# Mutational analysis of a minibinder against a PIN domain-containing protein

The target is a PIN domain-containing protein from Verrucomicrobiota.

Target sequence, which may be one domain of the protein: MLLSQLPPPDEHCLMTGIDTNILVRFFTRDDEAQAARAAEILTTHCSGDNPGFITNIVLVELVWVLSGHYRYARRDIAKAIETLIHAREIQFEYPDAVQYAHRIYANGLGDFSDALIGATSQLYGCGSTLTFDQQAARLSAFESA

Starting minibinder sequence: QNPLSLSAEQAEILRNISPEQYEKMKKDLELFFPDDPEGFDEFIERLEAVRNGEADGEGAFEDAEHISEEERADAVQIVKYLLVVAVAQERRRQ

Predicted structure:
């Protein structure tokens, strides 16, 4: 590849993906050194111009770990997600779906993963998502299978 | 940006979504008014006024008799999301 065909430096930095354990340490602070490092990554390594990238998979795993292993209440998990939603240093894979799922979850209207599944499928153009789960089917994105 | 308003673009999309999409929107919105049919009805009246072209979206949800500001903001956020969904579904049909 000729150097003249490369994009200019400084203008096309690759984003950095953020794994679940970075977020877990950031929120729980159960390892002081790793919590400090996680905070540094999220505030210094990531920026509004080059944000940390968070996938749907990471978010679902985060909620599951915080609720299951750390026994966080729904209100506290919803607050953690809200913090990420408002952070300029963060870019979600499906930001509109995350915001919707957050409102469903924060209001106790459904499971975060169900809301995120349904919302992500809707944004991709699905008319409905089929489910055997009666609680998920309360959301307009789903139909009972 | 305003949690109690729809932009002119959002209001235009709302006026053009299908009746089927609108009924699905109302199904989700009703969840945010548990045991509060008066609040739901009040919100839907304002939403329909925007959809019918009888009101614009700016300020449409800023005052209410039966609904707290927080409840209105949550509901407006759901409307905004489902307008994005409607656009995505329309692109799929094309």
């Amino acid at each position: 590849m000729l150097l003249s065909q490369l994009p200019p430096p400084d203008e096309h930095c690759l984003m950095t993906g953020i794994d679940t354990n970075i977020l877990v340490r950031f929120f729980t602070r159960d390892d002081e050194a790793q919590a400090a490092r996680a905070a540094e990554i999220l505030t210094t390594h990531c920026s509004g111009d080059n944000p940390g990238f968070i996938t749907n998979i990471v978010l679902v795993e985060l909620v599951w770990v915080l609720s299951g292993h750390y026994r966080y209440a729904r209100r506290d998990i919803a607050k953690a997600i809200e913090t990420l939603i408002h952070a300029r240093e963060i870019q979600f894979e499906y930001p509109d779906a995350v915001q919707y799922a957050h409102r469903i979850y924060a209001n106790g209207l459904g499971d975060f993963s169900d809301a995120l599944i349904g919302a992500t499928s809707q944004l991709y153009g699905c008319g409905s998502t089929l489910t055997f789960d009666q609680q998920a089917a309360r959301l307009s994105a789903f139909e009972s299978a | 940006q305003n949690p109690l308003s729809l932009s002119a673009e959002q209001a235009e999309i709302l006026r053009n979504i299908s009746p089927e999409q609108y009924e699905k929107m109302k199904k989700d919105l009703e969840l945010f008014f548990p045991d509060d049919p008066e609040g739901f009805d009040e919100f839907i009246e304002r939403l329909e006024a925007v959809r019918n072209g009888e009101a614009d979206g700016e300020g449409a949800f800023e005052d209410a008799e039966h609904i707290s500001e927080e409840e209105r903001a949550d509901a407006v956020q759901i409307v905004k999301y489902l307008l994005v969904v409607a656009v995505a579904q329309e692109r799929r049909r094309q």

All structures and outcomes described here are computed predictions, and none is a laboratory measurement.

## Helices 2 and 4 and the binder's loops

The Leu31→Ala/Gln77→Arg/Gln89→Tyr variant is predicted to bind far more weakly than the starting design, which remains the running best. Before the change, binder Leu31 in helix 2 rests on target Leu109. In helix 4, Gln77 lies against target Arg103, while Gln89 touches target Gly125 and hydrogen-bonds to the backbone of target Cys126. The variant cannot be placed reliably on the target, so its contacts are unknown. Lost nonpolar surface, repulsion between arginines and a bulky ring beside a loop are all possible causes.

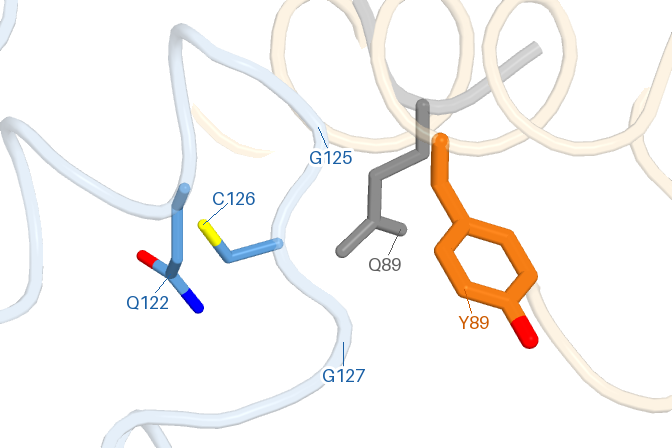
Gln89→Tyr is shown with the old side chain in gray, the new one in orange, and target Gln122, Gly125, Cys126 and Gly127 in blue. Throughout, dashed lines are the polar contacts of just the one model drawn; only those that persist from model to model count as bonds in the text.

The predicted effect of Glu62→Ala on binding is neutral. Position 62 lies in a binder loop, where neither glutamate nor alanine makes a lasting contact with the target, so its charge appears dispensable. The mutation is not carried forward.

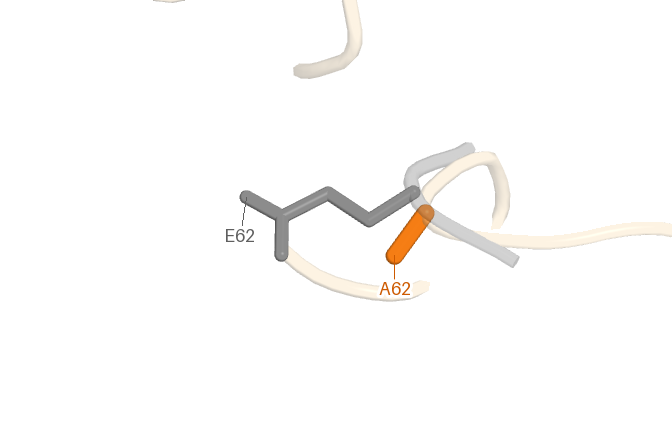
Glu62→Ala is shown with no target residue near enough to draw.

For binding to the target, Asn2→Asp/Glu71→Arg/Ala75→Val is predicted to be beneficial, and the variant becomes the running best. Binder position 2 is in a loop and positions 71 and 75 are in helix 4, and none engages the target steadily before or after. Binder Ile78, however, gains a contact with target Arg103. A small adjustment of helix 4 may be responsible, but the gain cannot be assigned to any single mutation.

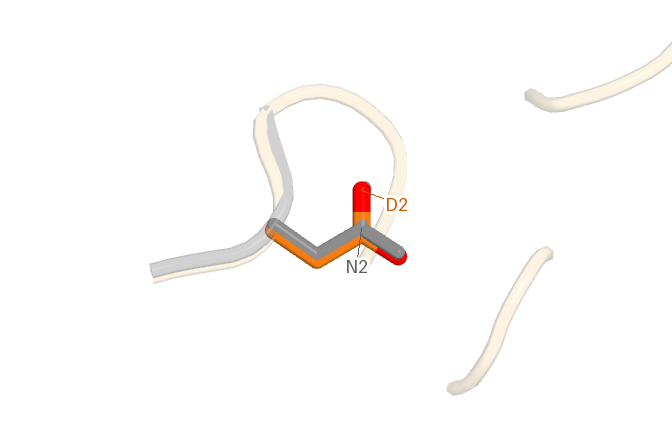
Asn2→Asp is shown with no target residue within drawing range.

## Along the target-facing side of helix 4

The modelled binding of the Asp74→Val variant is weaker than that of the running best. Binder Asp74 forms a salt bridge with target Arg103 and a hydrogen bond with target Asn107. Valine still leans on the arginine but can make neither polar interaction, which suggests that nonpolar contact is a poor substitute for a carboxylate here. Aspartate is retained.

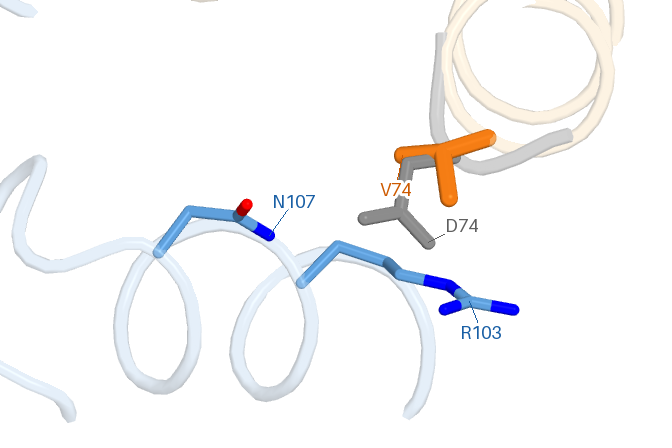
Asp74→Val is shown beside target Arg103 and Asn107.

The computed effect of Ile78→Val/Val85→Thr/Ala88→Thr on binding is strongly detrimental, and the variant is set aside. Binder position 78 still meets target Tyr100 and Arg103, position 85 still meets target Gln122, and position 88 moves from target Leu123 to Tyr124. These modest changes do not explain so large a loss. Shortening one side chain and adding hydroxyls to two others may together make this helix face too weakly hydrophobic.

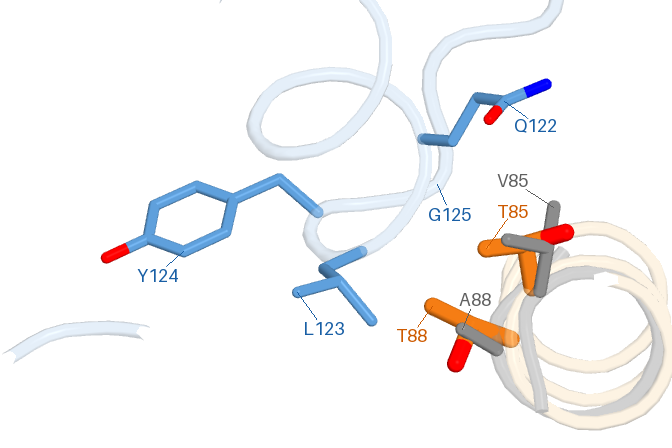
Ala88→Thr and Val85→Thr are shown with target Gln122, Leu123, Tyr124 and Gly125.

For binding to the target, Arg92→Leu is expected to be detrimental, so arginine stays. Both side chains lie against Gly125 in a target loop, but with leucine, binder Ala88, one helical turn away, loses its contact with target Leu123. The long, polar arginine may help seat this end of helix 4, although the evidence is indirect.

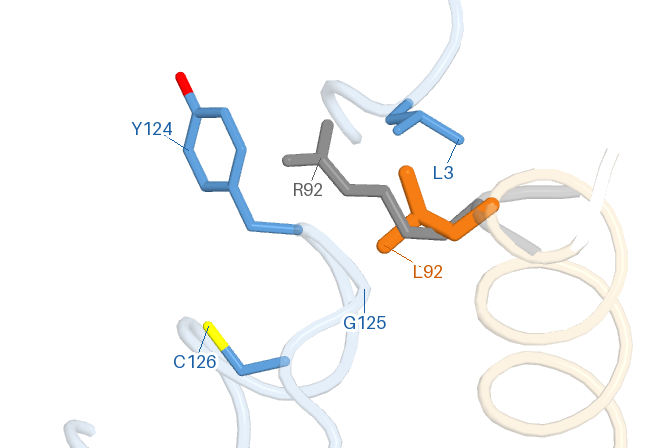
Arg92→Leu is shown with target Leu3, Tyr124, Gly125 and Cys126.

The Ile78→Arg variant has far weaker predicted binding than the running best and is discarded. Binder Ile78 sits against target Tyr100 and Arg103, whereas the variant yields no dependable bound arrangement. A plausible reading is that the site suits a compact hydrophobic group and cannot accommodate a long cation beside the target's own arginine.

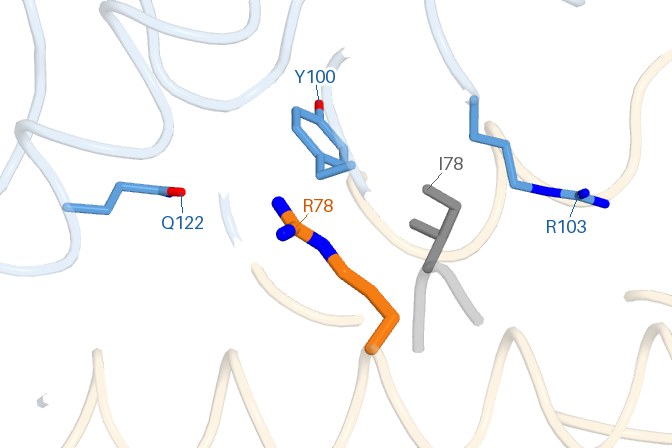
Ile78→Arg is shown with target Tyr100, Arg103 and Gln122.

## Contacts with the target's loops

The predicted effect of Leu31→Arg on binding is detrimental, and leucine is kept. Binder Leu31 makes a simple nonpolar contact with target Leu109. Arginine preserves it, reaches target Arg138 and hydrogen-bonds to the backbones of both. Elsewhere in helix 2, however, Lys24 loses its bond to the target Gly127 backbone, and Asp28 loses those to target Tyr100 and the Ser140 backbone. The new bonds apparently fail to compensate for those they displace.

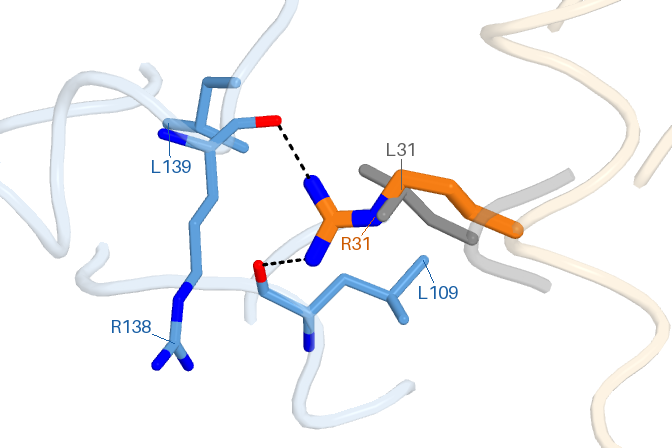
Leu31→Arg is shown with target Leu109, Arg138 and Leu139.

For modelled binding to the target, Gln89→Ala is detrimental. Binder Gln89 extends from helix 4 to touch target Gly125 and hydrogen-bond to the Cys126 backbone, while alanine maintains no contact. The position seems to need both reach and a polar tip to hold this loop, and glutamine remains.

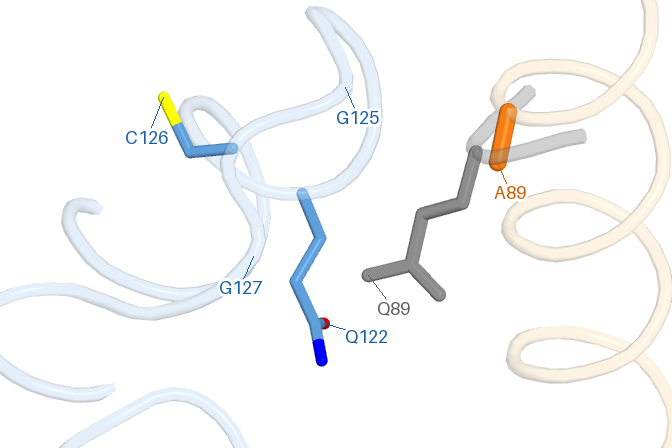
Gln89→Ala is shown with target Gln122, Gly125, Cys126 and Gly127.

## The target's helical surface

The Gln77→Leu variant is predicted to bind more strongly than the running best and takes its place. Glutamine and leucine at this helix 4 position both lie against target Arg103, so the contacts alone do not explain the gain. Leucine may be a better match for the aliphatic stem of the arginine, whose charged end already has a partner in binder Asp74.

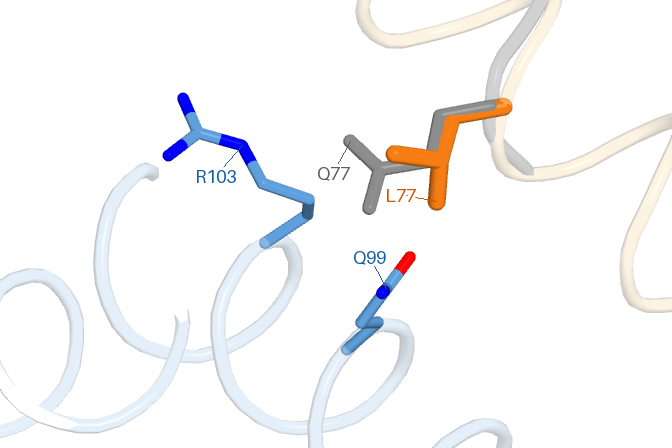
Gln77→Leu is shown with target Gln99 and Arg103.

The computed effect of Ala88→Lys on binding is neutral, and the mutation is not adopted. Binder Ala88 rests on target Leu123, whereas lysine only grazes that residue and target Gln122. Binder Lys27 also loses its packing against target Ser140, as does binder Gln89 against target Gly125. These contacts may contribute little, and the flexible lysine can perhaps turn its charge toward solvent.

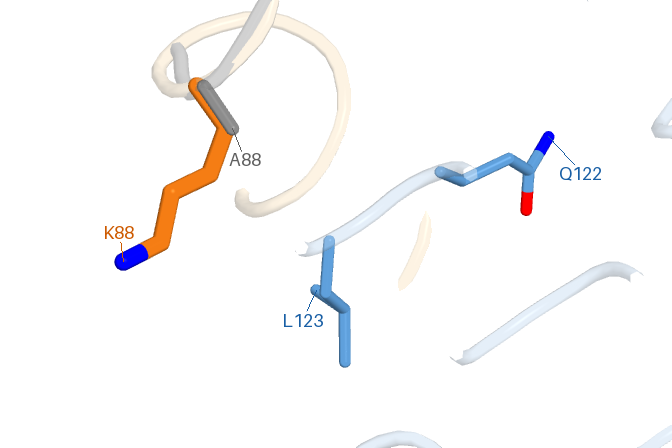
Ala88→Lys is shown with target Gln122 and Leu123.

For binding to the target, Tyr81→Gln is predicted to be detrimental, so tyrosine stays. From helix 4, binder Tyr81 fits against target Asp96, Tyr100, Ala119 and Leu123, and hydrogen-bonds to target Gln122 and the Ala119 backbone. Glutamine keeps only the contacts with target Asp96 and Tyr100, adding a bond to Gln99. Binder Val84 and Val85 pick up target Asp96 and Leu123, respectively, but binder Asp74 loses its bond to target Asn107, and binder Gln89 leaves target Gly125. The smaller amide apparently cannot span the site as the ring and hydroxyl do.

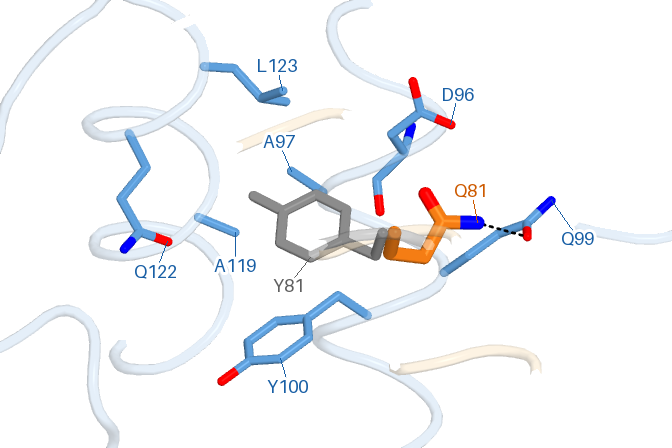
Tyr81→Gln is shown with target Asp96, Gln99, Tyr100, Ala119, Gln122 and Leu123.

The modelled binding of the Asp28→Glu/Phe32→Ile/Tyr81→Val variant is far weaker than that of the running best, which stands. Binder Glu28 preserves the hydrogen bonds to target Tyr100 and Ser140 and also touches Ile104. Binder Ile32 loses the phenylalanine's hold on target Ile104, Asn107 and Leu109, while binder Val81 retains only packing against target Tyr100 and Ala119.

The binder also shifts. Its Gln21 now bonds to the target backbone at Gly127 and Ser140, and its Lys24 switches from the backbone of target Gly127 to that of Ala137. Binder Lys27 and Asp74 part from target Ser140 and Asn107, respectively. Losing both aromatic rings may unseat the binder, though a cost from the longer glutamate cannot be excluded.

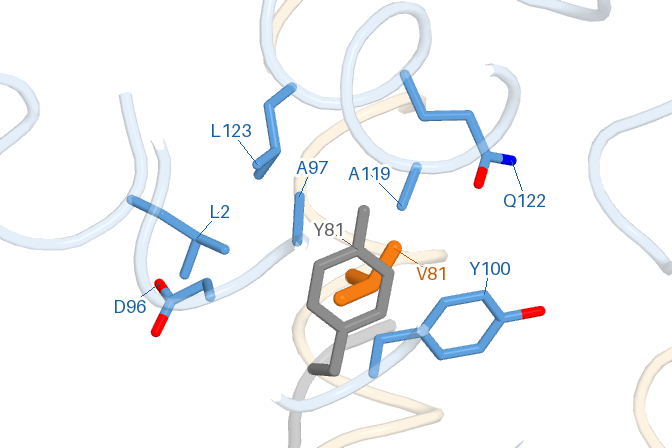
Tyr81→Val is shown with target residues including Asp96, Tyr100, Ala119, Gln122 and Leu123.

The predicted effect of Leu82→Phe on binding is strongly favorable, making this variant the running best. In helix 4, leucine only brushes target Gln122, and phenylalanine makes similarly light contact with target Tyr100, Gln122 and Ser140. The clearer changes lie elsewhere. Binder Lys24 now rests on target Ser140 and forms a backbone hydrogen bond with it, and binder Val84 meets target Asp96, although binder Gln89 no longer touches target Gly125. The larger ring may act indirectly, filling space so that both helices settle better on the target.

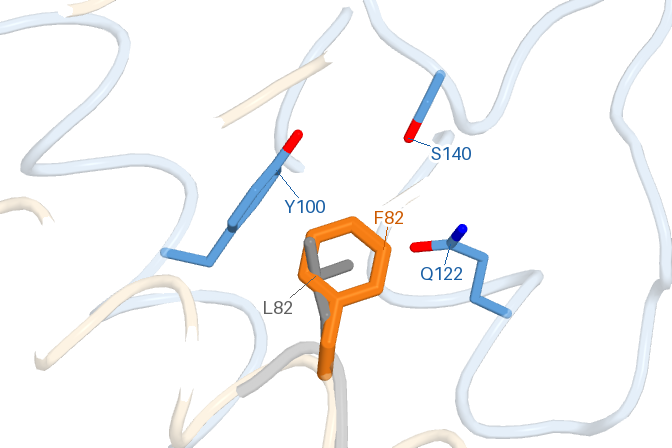
Leu82→Phe is shown with target Tyr100, Gln122 and Ser140.

## Helix 2 and the region around target Ser140

For binding to the target, Asp28→Ile is expected to be severely detrimental, and it is rejected. Binder Asp28 sits against target Tyr100 and Ser140, hydrogen-bonding to both side chains and to the serine backbone. Isoleucine touches target Leu139 and Ser140 but makes none of these bonds. Binder Lys27, Phe32 and Val85 also lose their respective contacts with target Ala137, Arg103 and Leu123, suggesting that the carboxylate helps position the wider interface.

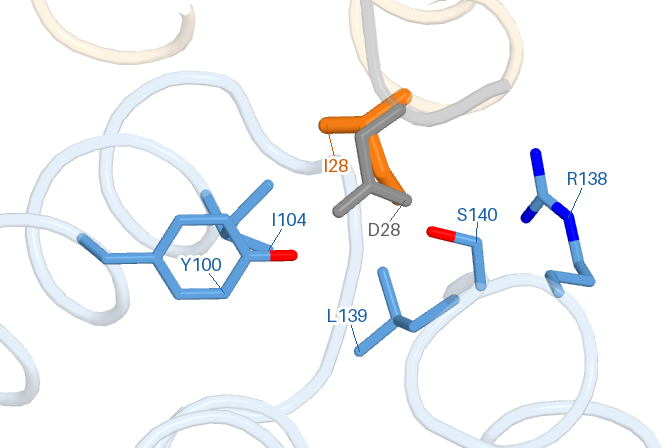
Asp28→Ile is shown with target Tyr100, Ile104, Arg138, Leu139 and Ser140.

The Lys24→Gln/Asp28→Arg/Gln89→Met variant is computed to bind far more weakly than the running best and is dropped. All three original binder residues form hydrogen bonds: Lys24 to target Gly127 and Ser140, Asp28 to target Tyr100 and Ser140, and Gln89 to the target backbone at Gln122 and Cys126. No trustworthy complex emerges once they are replaced. Charge reversal at position 28 is a reasonable suspect, but its share cannot be separated from the others.

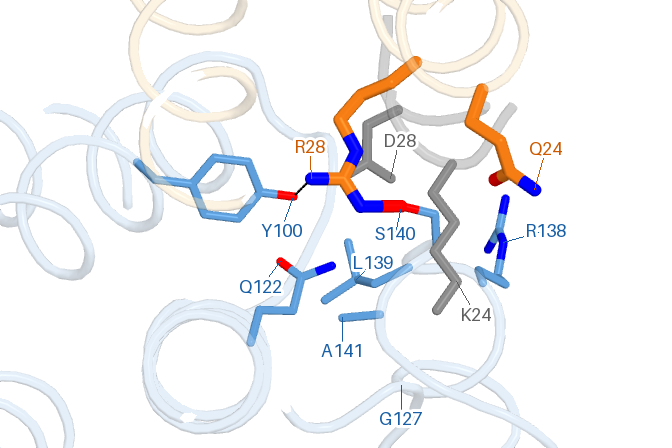
Asp28→Arg and Lys24→Gln are shown with target residues including Tyr100, Gly127, Arg138 and Ser140.

The modelled effect of Lys27→Glu on binding is neutral, and lysine is retained. Glutamate gives up the lysine's hydrogen bond to the backbone of target Ala137 but still lies against target Ser140. Neither that bond nor the positive charge seems essential, even directly beside binder Asp28.

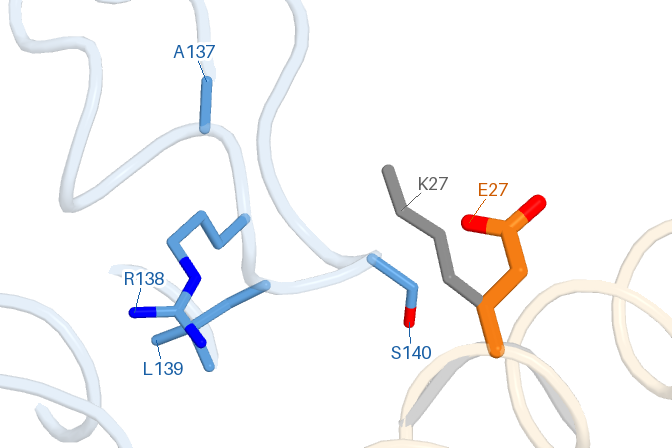
Lys27→Glu is shown with target Ala137, Arg138, Leu139 and Ser140.

For predicted binding to the target, Asp28→Tyr is strongly detrimental, so aspartate stays. Tyrosine keeps a hydrogen bond to target Tyr100 and spreads across target Tyr100, Ile104, Leu139 and Ser140, but lacks the aspartate's bonds to the serine. Binder Lys24 also loses its interactions with target Gly127 and Ser140. As with isoleucine, a bulkier side chain seems unable to replace the polar attachment to this loop.

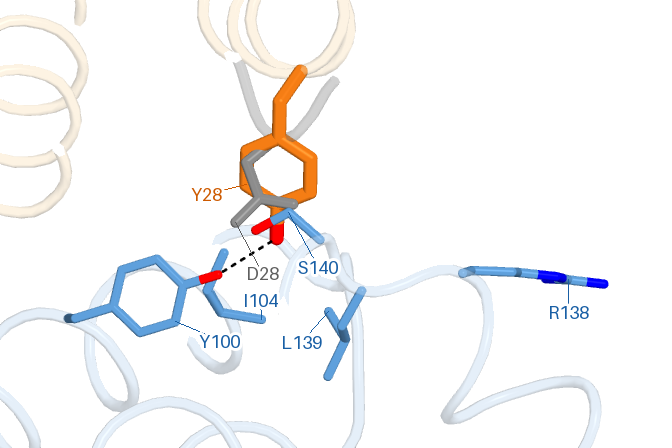
Asp28→Tyr is shown with target Tyr100, Ile104, Arg138, Leu139 and Ser140.

## The interface as a whole

The best design overall carries Asn2→Asp/Glu71→Arg/Ala75→Val/Gln77→Leu/Leu82→Phe. It is predicted to bind far better than the starting design, and its interface is modelled with confidence.

Final sequence: QDPLSLSAEQAEILRNISPEQYEKMKKDLELFFPDDPEGFDEFIERLEAVRNGEADGEGAFEDAEHISEERRADVVLIVKYFLVVAVAQERRRQ

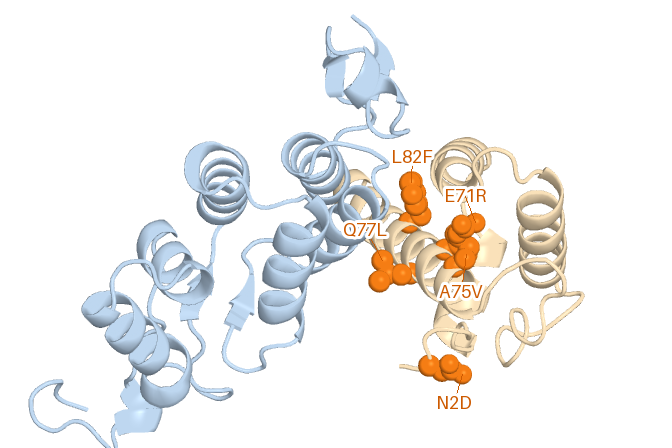
The final complex is shown with the target in pale blue, the binder in pale orange, and side chains that differ from the start as orange spheres.

The predictions favor a binder that combines hydrophobic packing on the target's helices with hydrogen bonds to its loops. On binder helix 2, they favor aspartate at 28, bridging target Tyr100 and Ser140, and leucine over arginine at 31, against target Leu109. Binder Lys24 and Phe32 appear to support this region, although neither is mutated alone.

On binder helix 4, they favor a carboxylate at 74 for target Arg103 and Asn107, hydrophobic residues at 77 and 78 near target Arg103 and Tyr100, tyrosine at 81 for both packing and hydrogen bonding, and phenylalanine at 82. Glutamine at 89 and arginine at 92 suit the target loop around Gly125. Binder positions 27, 62 and 88 tolerate the single mutations tried, without benefit.

The predictions disfavor hydrophobic or bulky replacements for binder Asp28, arginine at 31 or 78, removal of the ring at 81, and nonpolar substitutes at 74, 89 or 92. They also disfavor side chains that gain local contacts at the expense of helix 2's hydrogen bonds to target Tyr100, Gly127 and Ser140.